Substitutions in a minibinder against an Eikenella cysteine-rich CPCC domain-containing protein

Target sequence: MVIDREQAMRQLAEHEISQLSDEQKLNLVLDYWYLFEDFDLSHELKFFLANHEAESLTEYTDFFRLIVLIGLADKCKIFNNKYLAEELKRYTQNEFQVSGNEKQTLSPCPCCSFYSLSPPTDYAVCPICQWENDGTAGEQYSAINRGTLSRYRENFLKKHSKSPLQTKYIL

Starting binder sequence: DSEFLDDFFDRHGRPLDDDDEDRVRDYFRLARDALRRYRRGEGDPERNFRRARNLILLIARILRRAGYTREDIFELLREIR

Folding the sequences together gives this model.
């Protein structure tokens, strides 16, 4: 079965949401709260988000289900097409071929080189290597990362020297 | 707003080291500035909004690693607005 990359990410999100606790779902709602205008949400949900502060939300309800699904699909953007197909096969027992440009929406992380950062990338946190992109380069010391970019990269590569990261992520 | 941040850190037992407190102060200021520019329509609104979001998430990550609760983190983030 051939599906495009965005459809694959949405289908994976539908499978993954059943694996999350209410606390995990709440954290996703809060992570994506400030981006709600960028998404195709119901009028009722947009009105609620526009008229309430994120900190007023103390527990998850399925009123917020769509924003959790959007957040889960957004997290899938770092996976390559082959990995998306393998995960769909694991959940559905169906063979998929995922099509589409893997590099369309992401920029490479300066530390690990995987396509993992949504532009604009300043102050973004790489979900793969955890580099906090504060604009430091090379041998400049980064207080938040507790070291230099070069040292952080060296440690990351050593830690994952035999890891199959390229089977999951986009180079 | 160094006065607010000093009080906030004091009330929560100061689990951050001095370097992380300084970064939270810097990111707090930068996030407020990005949101102010966004509201005024200065520069590129999408860039300003997304910059503020990245800074907010980075502050939350720093505080979470230090053991702050979700409620404590939201107290600080509310003041950024």
């Amino acid at each position: 079965m051939v599906i495009d990359r965005e459809q694959a990410m949405r289908q994976l999100a539908e499978h993954e949401i059943s694996q999350l606790s209410d606390e995990q779902k709440l954290n996703l709602v809060l992570d994506y709260w400030y981006l709600f205008e960028d998404f195709d949400l119901s009028h009722e949900l947009k009105f609620f988000l526009a008229n309430h502060e994120a900190e007023s939300l103390t527990e998850y309800t399925d009123f917020f289900r769509l924003i959790v699904l959007i957040g889960l699909a957004d997290k899938c953007k770092i996976f390559n097409n082959k990995y998306l197909a393998e995960e769909l096969k694991r959940y559905t027992q169906n063979e998929f071929q995922v099509s589409g440009n893997e590099k369309q929406t992401l920029s490479p992380c300066p530390c690990c080189s995987f396509y993992s950062l949504s532009p604009p990338t300043d102050y973004a946190v790489c979900p793969i290597c955890q580099w906090e992109n504060d604009g430091t380069a090379g041998e400049q010391y980064s207080a938040i990362n507790r070291g230099t970019l070069s040292r952080y990269r060296e440690n990351f590569l050593k830690k994952h020297s035999k890891s199959p990261l390229q089977t999951k992520y986009i180079l | 707003d160094s006065e607010f941040l000093d009080d906030f850190f004091d009330r929560h037992g100061r689990p951050l080291d001095d370097d992380d407190e300084d970064r939270v102060r810097d990111y707090f200021r930068l996030a407020r500035d990005a949101l102010r520019r966004y509201r005024r329509g200065e520069g590129d609104p999408e860039r300003n909004f997304r910059r503020a979001r990245n800074l907010i998430l980075l502050i939350a990550r720093i505080l979470r690693r230090a053991g702050y609760t979700r409620e404590d983190i939201f107290e600080l983030l509310r003041e950024i607005r």

The site combines a helical stretch of the target (L26 to D38) with loop residues E53 to T58 and a region that includes P120, D122, Y123, E132 and I144. The 81-residue binder lays helix 3 across it, flanked by helices 2 and 4. All structures and outcomes here are computed predictions, plausible but untested by experiment. Residues belong to the binder unless marked as the target's.

1. L35F and I62V alter positions in helices 2 and 3 that have no stable contact with the target. The variant is a better predicted binder and becomes the best design so far. V62 now rests against target I144, while F35 stays off the interface, and F74 and R78 gain contact with target Y34. The helices may sit more snugly, although neither substitution can be credited alone.

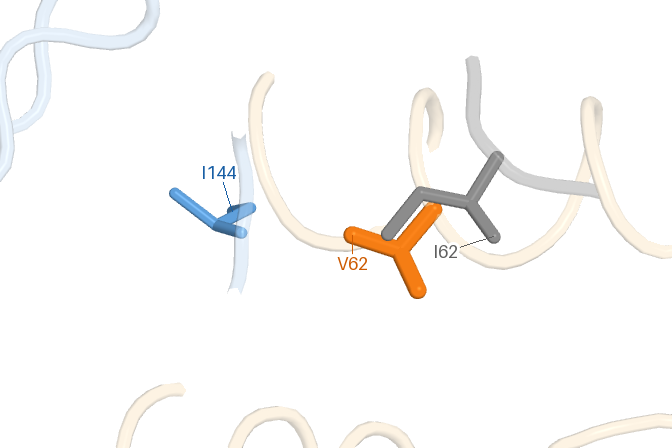
I62V beside target I144, with the old side chain gray, the new one orange and the target blue. Throughout, dashed lines are the polar contacts of just the one model drawn; some don't hold up in repeat predictions, and the text doesn't count them.

2. Y27F removes a hydroxyl from a ring lying on target Y123, and F49Y adds one to a ring touching target L35 and D38. Predicted binding is essentially unchanged, and neither is kept. F27 retains target Y123 and adds I144, while Y49 meets target E37 and D38. The hydroxyls may matter little here, or their effects may cancel.

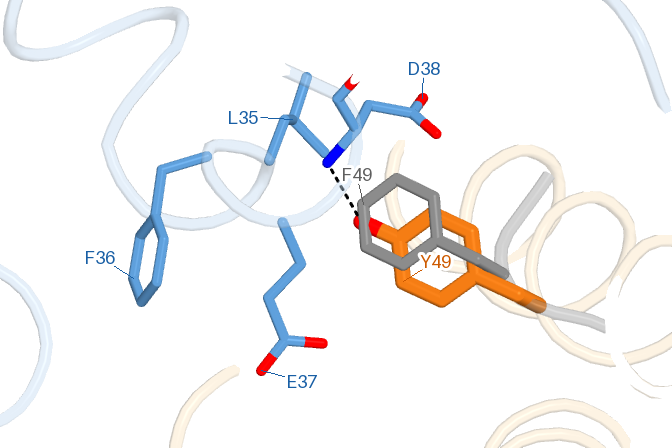
F49Y with target L35, F36, E37 and D38.

3. L57H replaces a leucine touching target L35, and R70E an arginine that hydrogen-bonds to target N27 and touches target L30. The result is a poorer predicted binder and is set aside. H57 keeps its contact, but E70 disengages. A carboxylate probably suits this acidic target badly, and histidine may be too polar for its leucine neighbor.

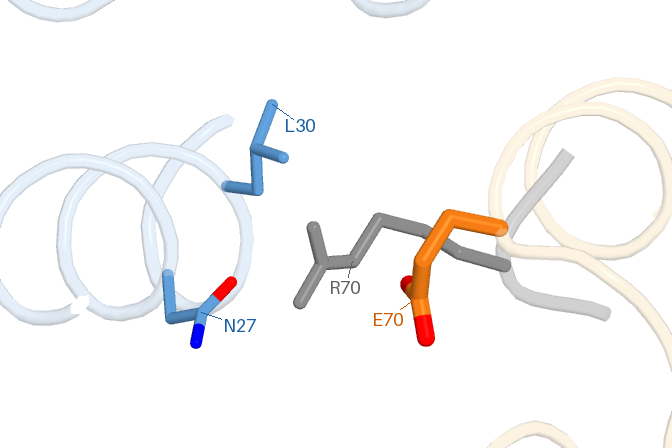
R70E with target N27 and L30.

4. R50Y changes a residue resting on target P120, while L58T shortens one contacting target Y123, E132 and I144. This variant is a poorer predicted binder. Y50 stays on the proline, but the binder shifts, T58 reaches only target V125, and R61 loses its hydrogen bond to target Q130. Threonine is plausibly too small and polar to stand in for leucine.

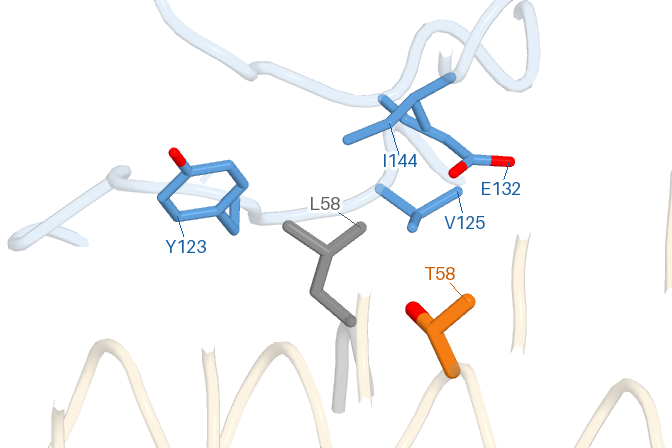
L58T with target Y123, V125, E132 and I144.

5. D20E lengthens an acid paired with target R146. N54R replaces a residue that hydrogen-bonds to the backbone of target P120 and D122 and touches target Y123 and A124. Together they give a far poorer predicted binder. E20 only grazes its partner. R54 still bonds to the backbone, but the binder moves, and Y27 and L58 leave target Y123. The bulky arginine may displace neighboring packing.

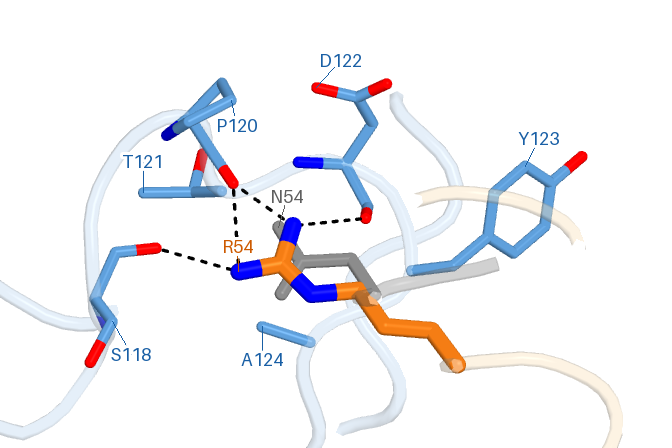
N54R with target S118 and P120 to A124.

6. R47Y and L55M change helix 3 residues that lie against target P120 and Y123, respectively. The variant is a far poorer predicted binder. It cannot be placed reliably on the target, so no new contacts are available to explain the loss.

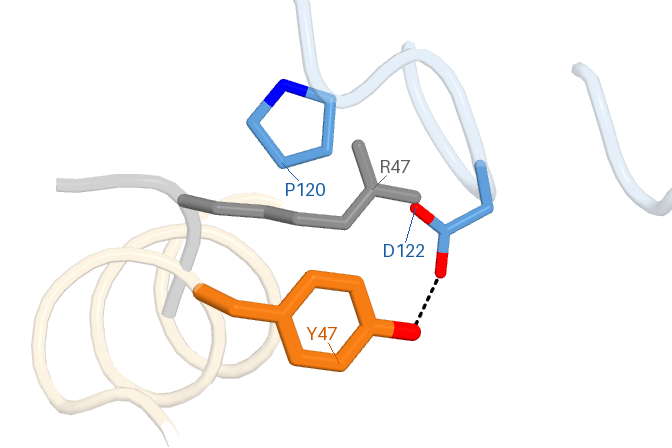
R47Y with target P120 and D122.

7. F49Y, R50L and R51N alter consecutive residues: the first touches target L35 and D38, the second target P120, and the third forms a salt bridge with target D122. The combination is a poorer predicted binder. L50 holds the proline, but Y49 and N51 merely brush the surface. Losing the charge at 51 may contribute, even though R47 gains a bridge to the same aspartate.

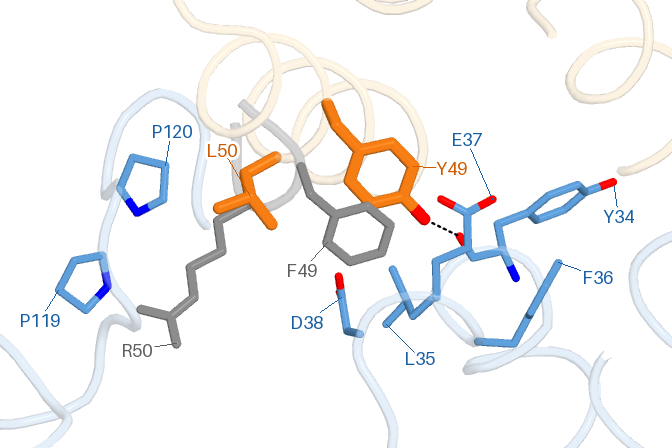
F49Y and R50L with target Y34 to D38, P119 and P120.

8. L30N puts an amide where leucine meets target Y123, and R51E reverses the charge paired with target D122. A far poorer predicted binder results, with no dependable bound arrangement. Repulsion from the aspartate and loss of nonpolar cover for the tyrosine are both plausible causes.

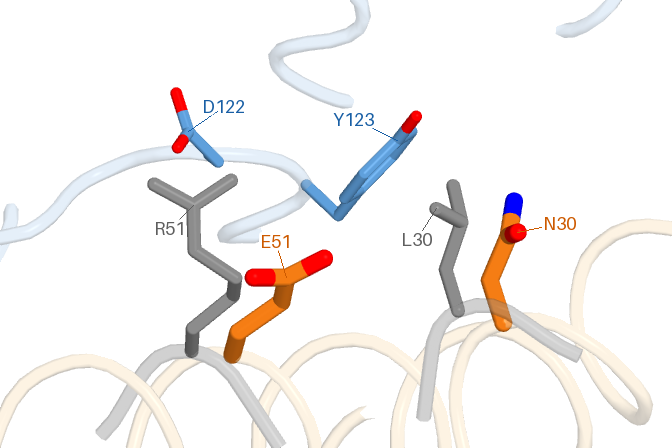
R51E and L30N with target D122 and Y123.

9. L58M, F74L and R81Q are made together. L58 contacts target Y123, E132 and I144; F74 contacts target L30, Y34, A54 and E55; R81 touches target Y34 and pairs with target E37. The variant is a far poorer predicted binder. Its placement is uncertain, perhaps because both sides of the interface are disturbed at once.

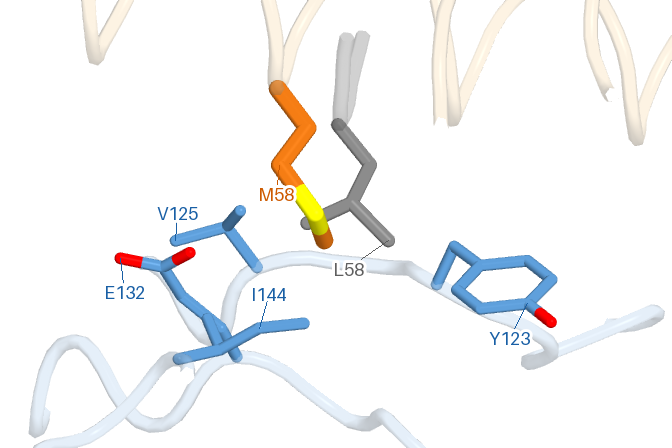
L58M with target Y123, V125, E132 and I144.

10. R51V replaces the salt-bridge partner of target D122, and L55F enlarges a residue touching target Y123. This is a far poorer predicted binder, and its contacts cannot be assigned with confidence. Alongside variants 6 to 8, it suggests that this patch favors a positive charge and a leucine-shaped neighbor, though no variant isolates either.

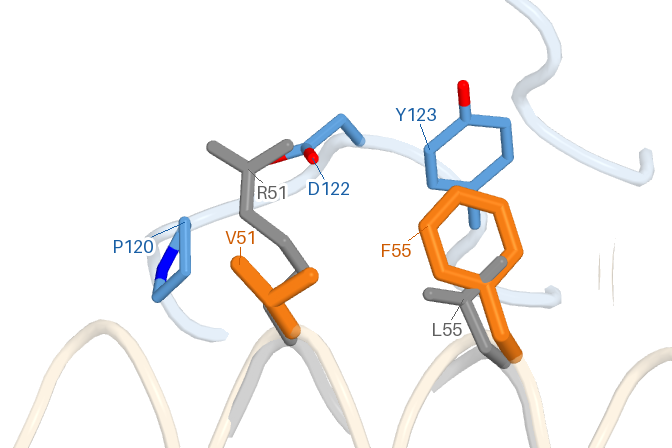
R51V and L55F, laid onto the earlier design's pose, with target P120, D122 and Y123.

11. R61S shortens an arginine that touches target V125, hydrogen-bonds to target Q130 and pairs with target E132. R81K changes one contacting target Y34 and E37. The pair yields a poorer predicted binder. S61 makes only a hydrogen bond to target E132, and K81 retains only target Y34. The lost salt bridges and shorter reach probably contribute.

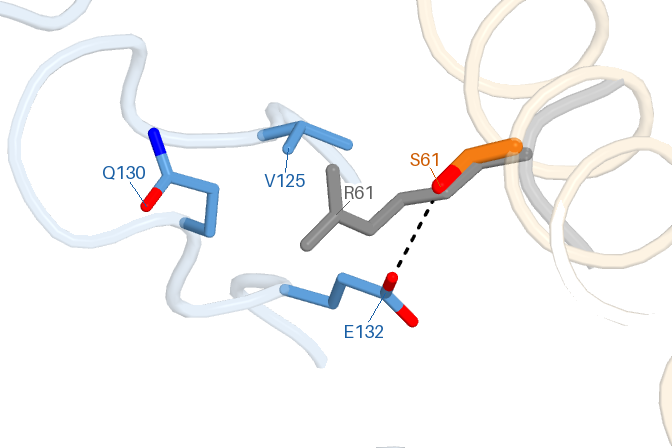
R61S with target V125, Q130 and E132.

12. F49Y, beside target L35 and D38, accompanies L58I, beside target Y123, E132 and I144, and R78K, beside target Y34, E53 and E55. The variant is a poorer predicted binder, leaving variant 1 the best design so far. Y49 moves to target E37 and D38, and K78 loses target Y34 and the salt bridge to E53. I58 trades target I144 for V125, and L30 and V62 lose their contacts, so branching near the backbone at 58 may unsettle the packing.

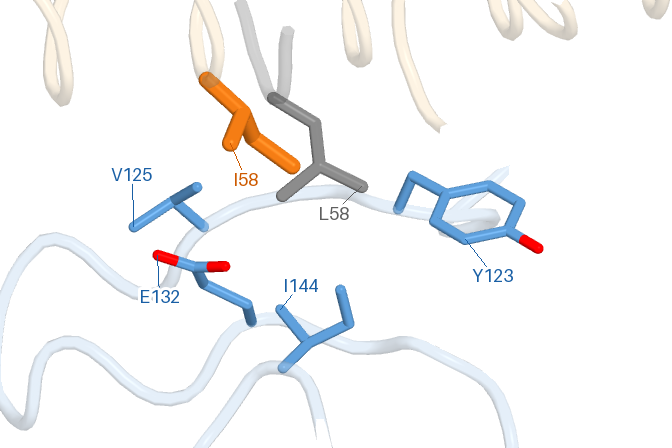
L58I with target Y123, V125, E132 and I144.

13. F49L removes the ring touching target L35 and D38, A60I enlarges a residue with no lasting contact, and E71Q neutralizes an acid lying against target E55. The variant is a better predicted binder, and all three are carried forward. The binder shifts: I60 reaches target L30, L49 leaves the interface, Q71 only skims target E55, and Y27 hydrogen-bonds to target E132. Added hydrophobic contact and reduced charge repulsion could both help.

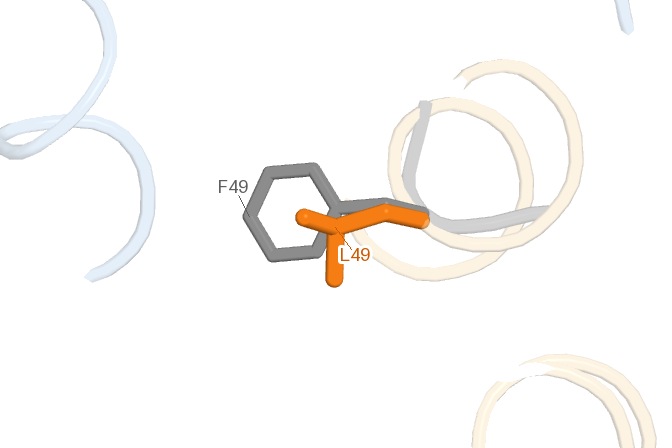
F49L, with the old binder laid onto the new pose and no target residue near enough to draw.

14. R50E reverses a charge that now pairs with target D38 while touching target P120, and R61Y replaces a hydrogen-bond partner of target Q130. This is a poorer predicted binder than variant 13 and is not kept. E50 hydrogen-bonds to target S118, and Y61 lies against target V125, Q130 and E132. These contacts apparently do not compensate for removing two positive charges from an acidic site.

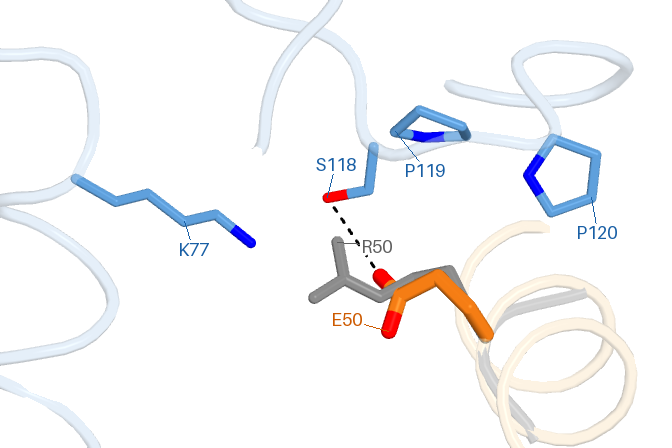
R50E, with the old binder laid onto the new pose, beside target K77, S118, P119 and P120.

15. R70V replaces an arginine that pairs with target E23 and touches target L26 and L30. R78K changes one that bridges to target E53 and E55. The result is a better predicted binder, and both are retained. V70 nestles among target L26, N27, L30 and L57, while K78 hydrogen-bonds to the backbone of target E53 and E55. Valine likely suits this leucine-rich patch. The share due to R78K, also present in variant 12, is unclear.

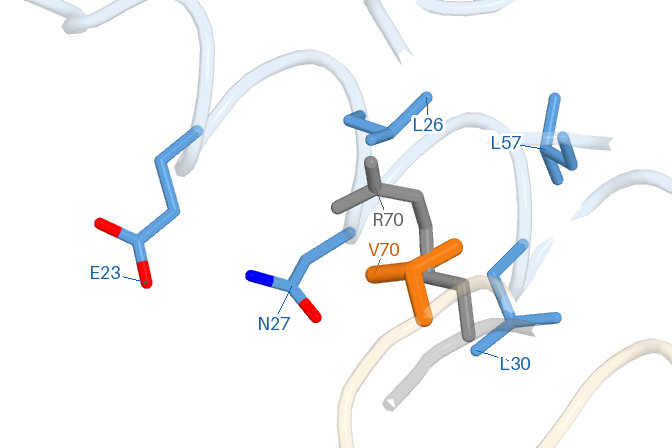
R70V with target E23, L26, N27, L30 and L57.

16. R64K changes an arginine that hydrogen-bonds to target N27 and pairs with target D31, and V70H replaces the valine among the target's leucines. The variant is a far poorer predicted binder. K64 keeps only the salt bridge. H70 hydrogen-bonds to target D31 but loses target L26 and L57, and I60 leaves target L30. Both the lost hydrogen bonds and a polar ring in a nonpolar patch may be responsible.

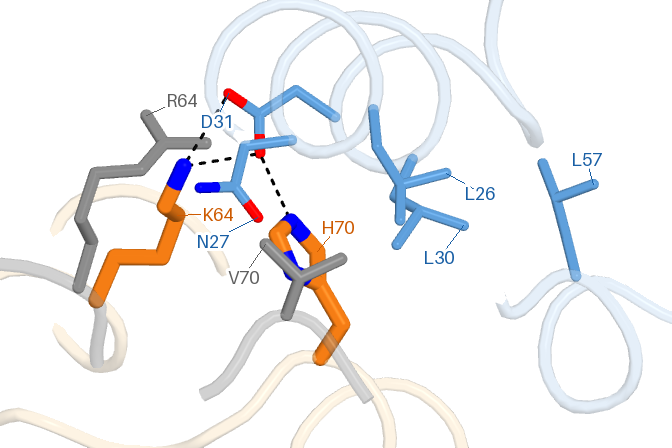
V70H and R64K with target L26, N27, L30, D31 and L57.

Variant 15 is the best design overall and a far better predicted binder than the start, with a confidently modelled interface. It carries L35F, F49L, A60I, I62V, R70V, E71Q and R78K.

Final binder sequence: DSEFLDDFFDRHGRPLDDDDEDRVRDYFRLARDAFRRYRRGEGDPERNLRRARNLILLIIRVLRRAGYTVQDIFELLKEIR

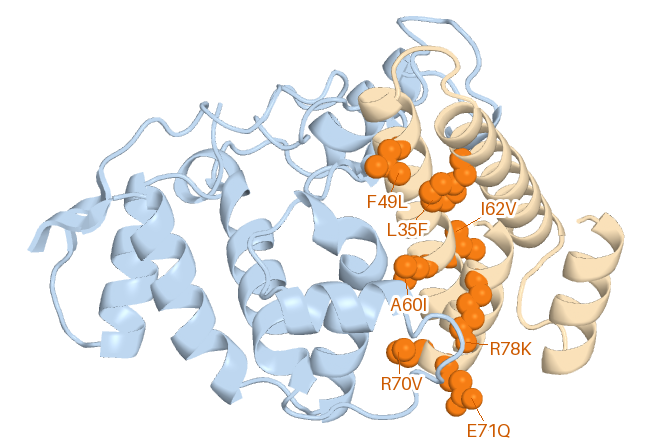
The final complex, with the target pale blue, the binder pale orange and side chains that differ from the start as orange spheres.

The predictions favor a binder that covers two nonpolar patches and surrounds them with positive charge. Around target Y123, they favor leucines at 30, 55 and 58, with a compact asparagine at 54 bonding to the target backbone. Around target L30, they favor aliphatic residues at 60 and 70 and phenylalanine at 74. Arginines at 50, 51, 61 and 64 meet target D38, D122, E132 and D31, respectively, and lysine fits at 78, while position 49 need not be aromatic. Because substitutions were made in groups, the individual preferences are inferred. On that basis, the predictions disfavor acids at 50, 51 and 70, polar replacements for the leucines at 30, 57 and 58, histidine at 70, a bulky residue at 54, and even conservative changes at 55 and 58.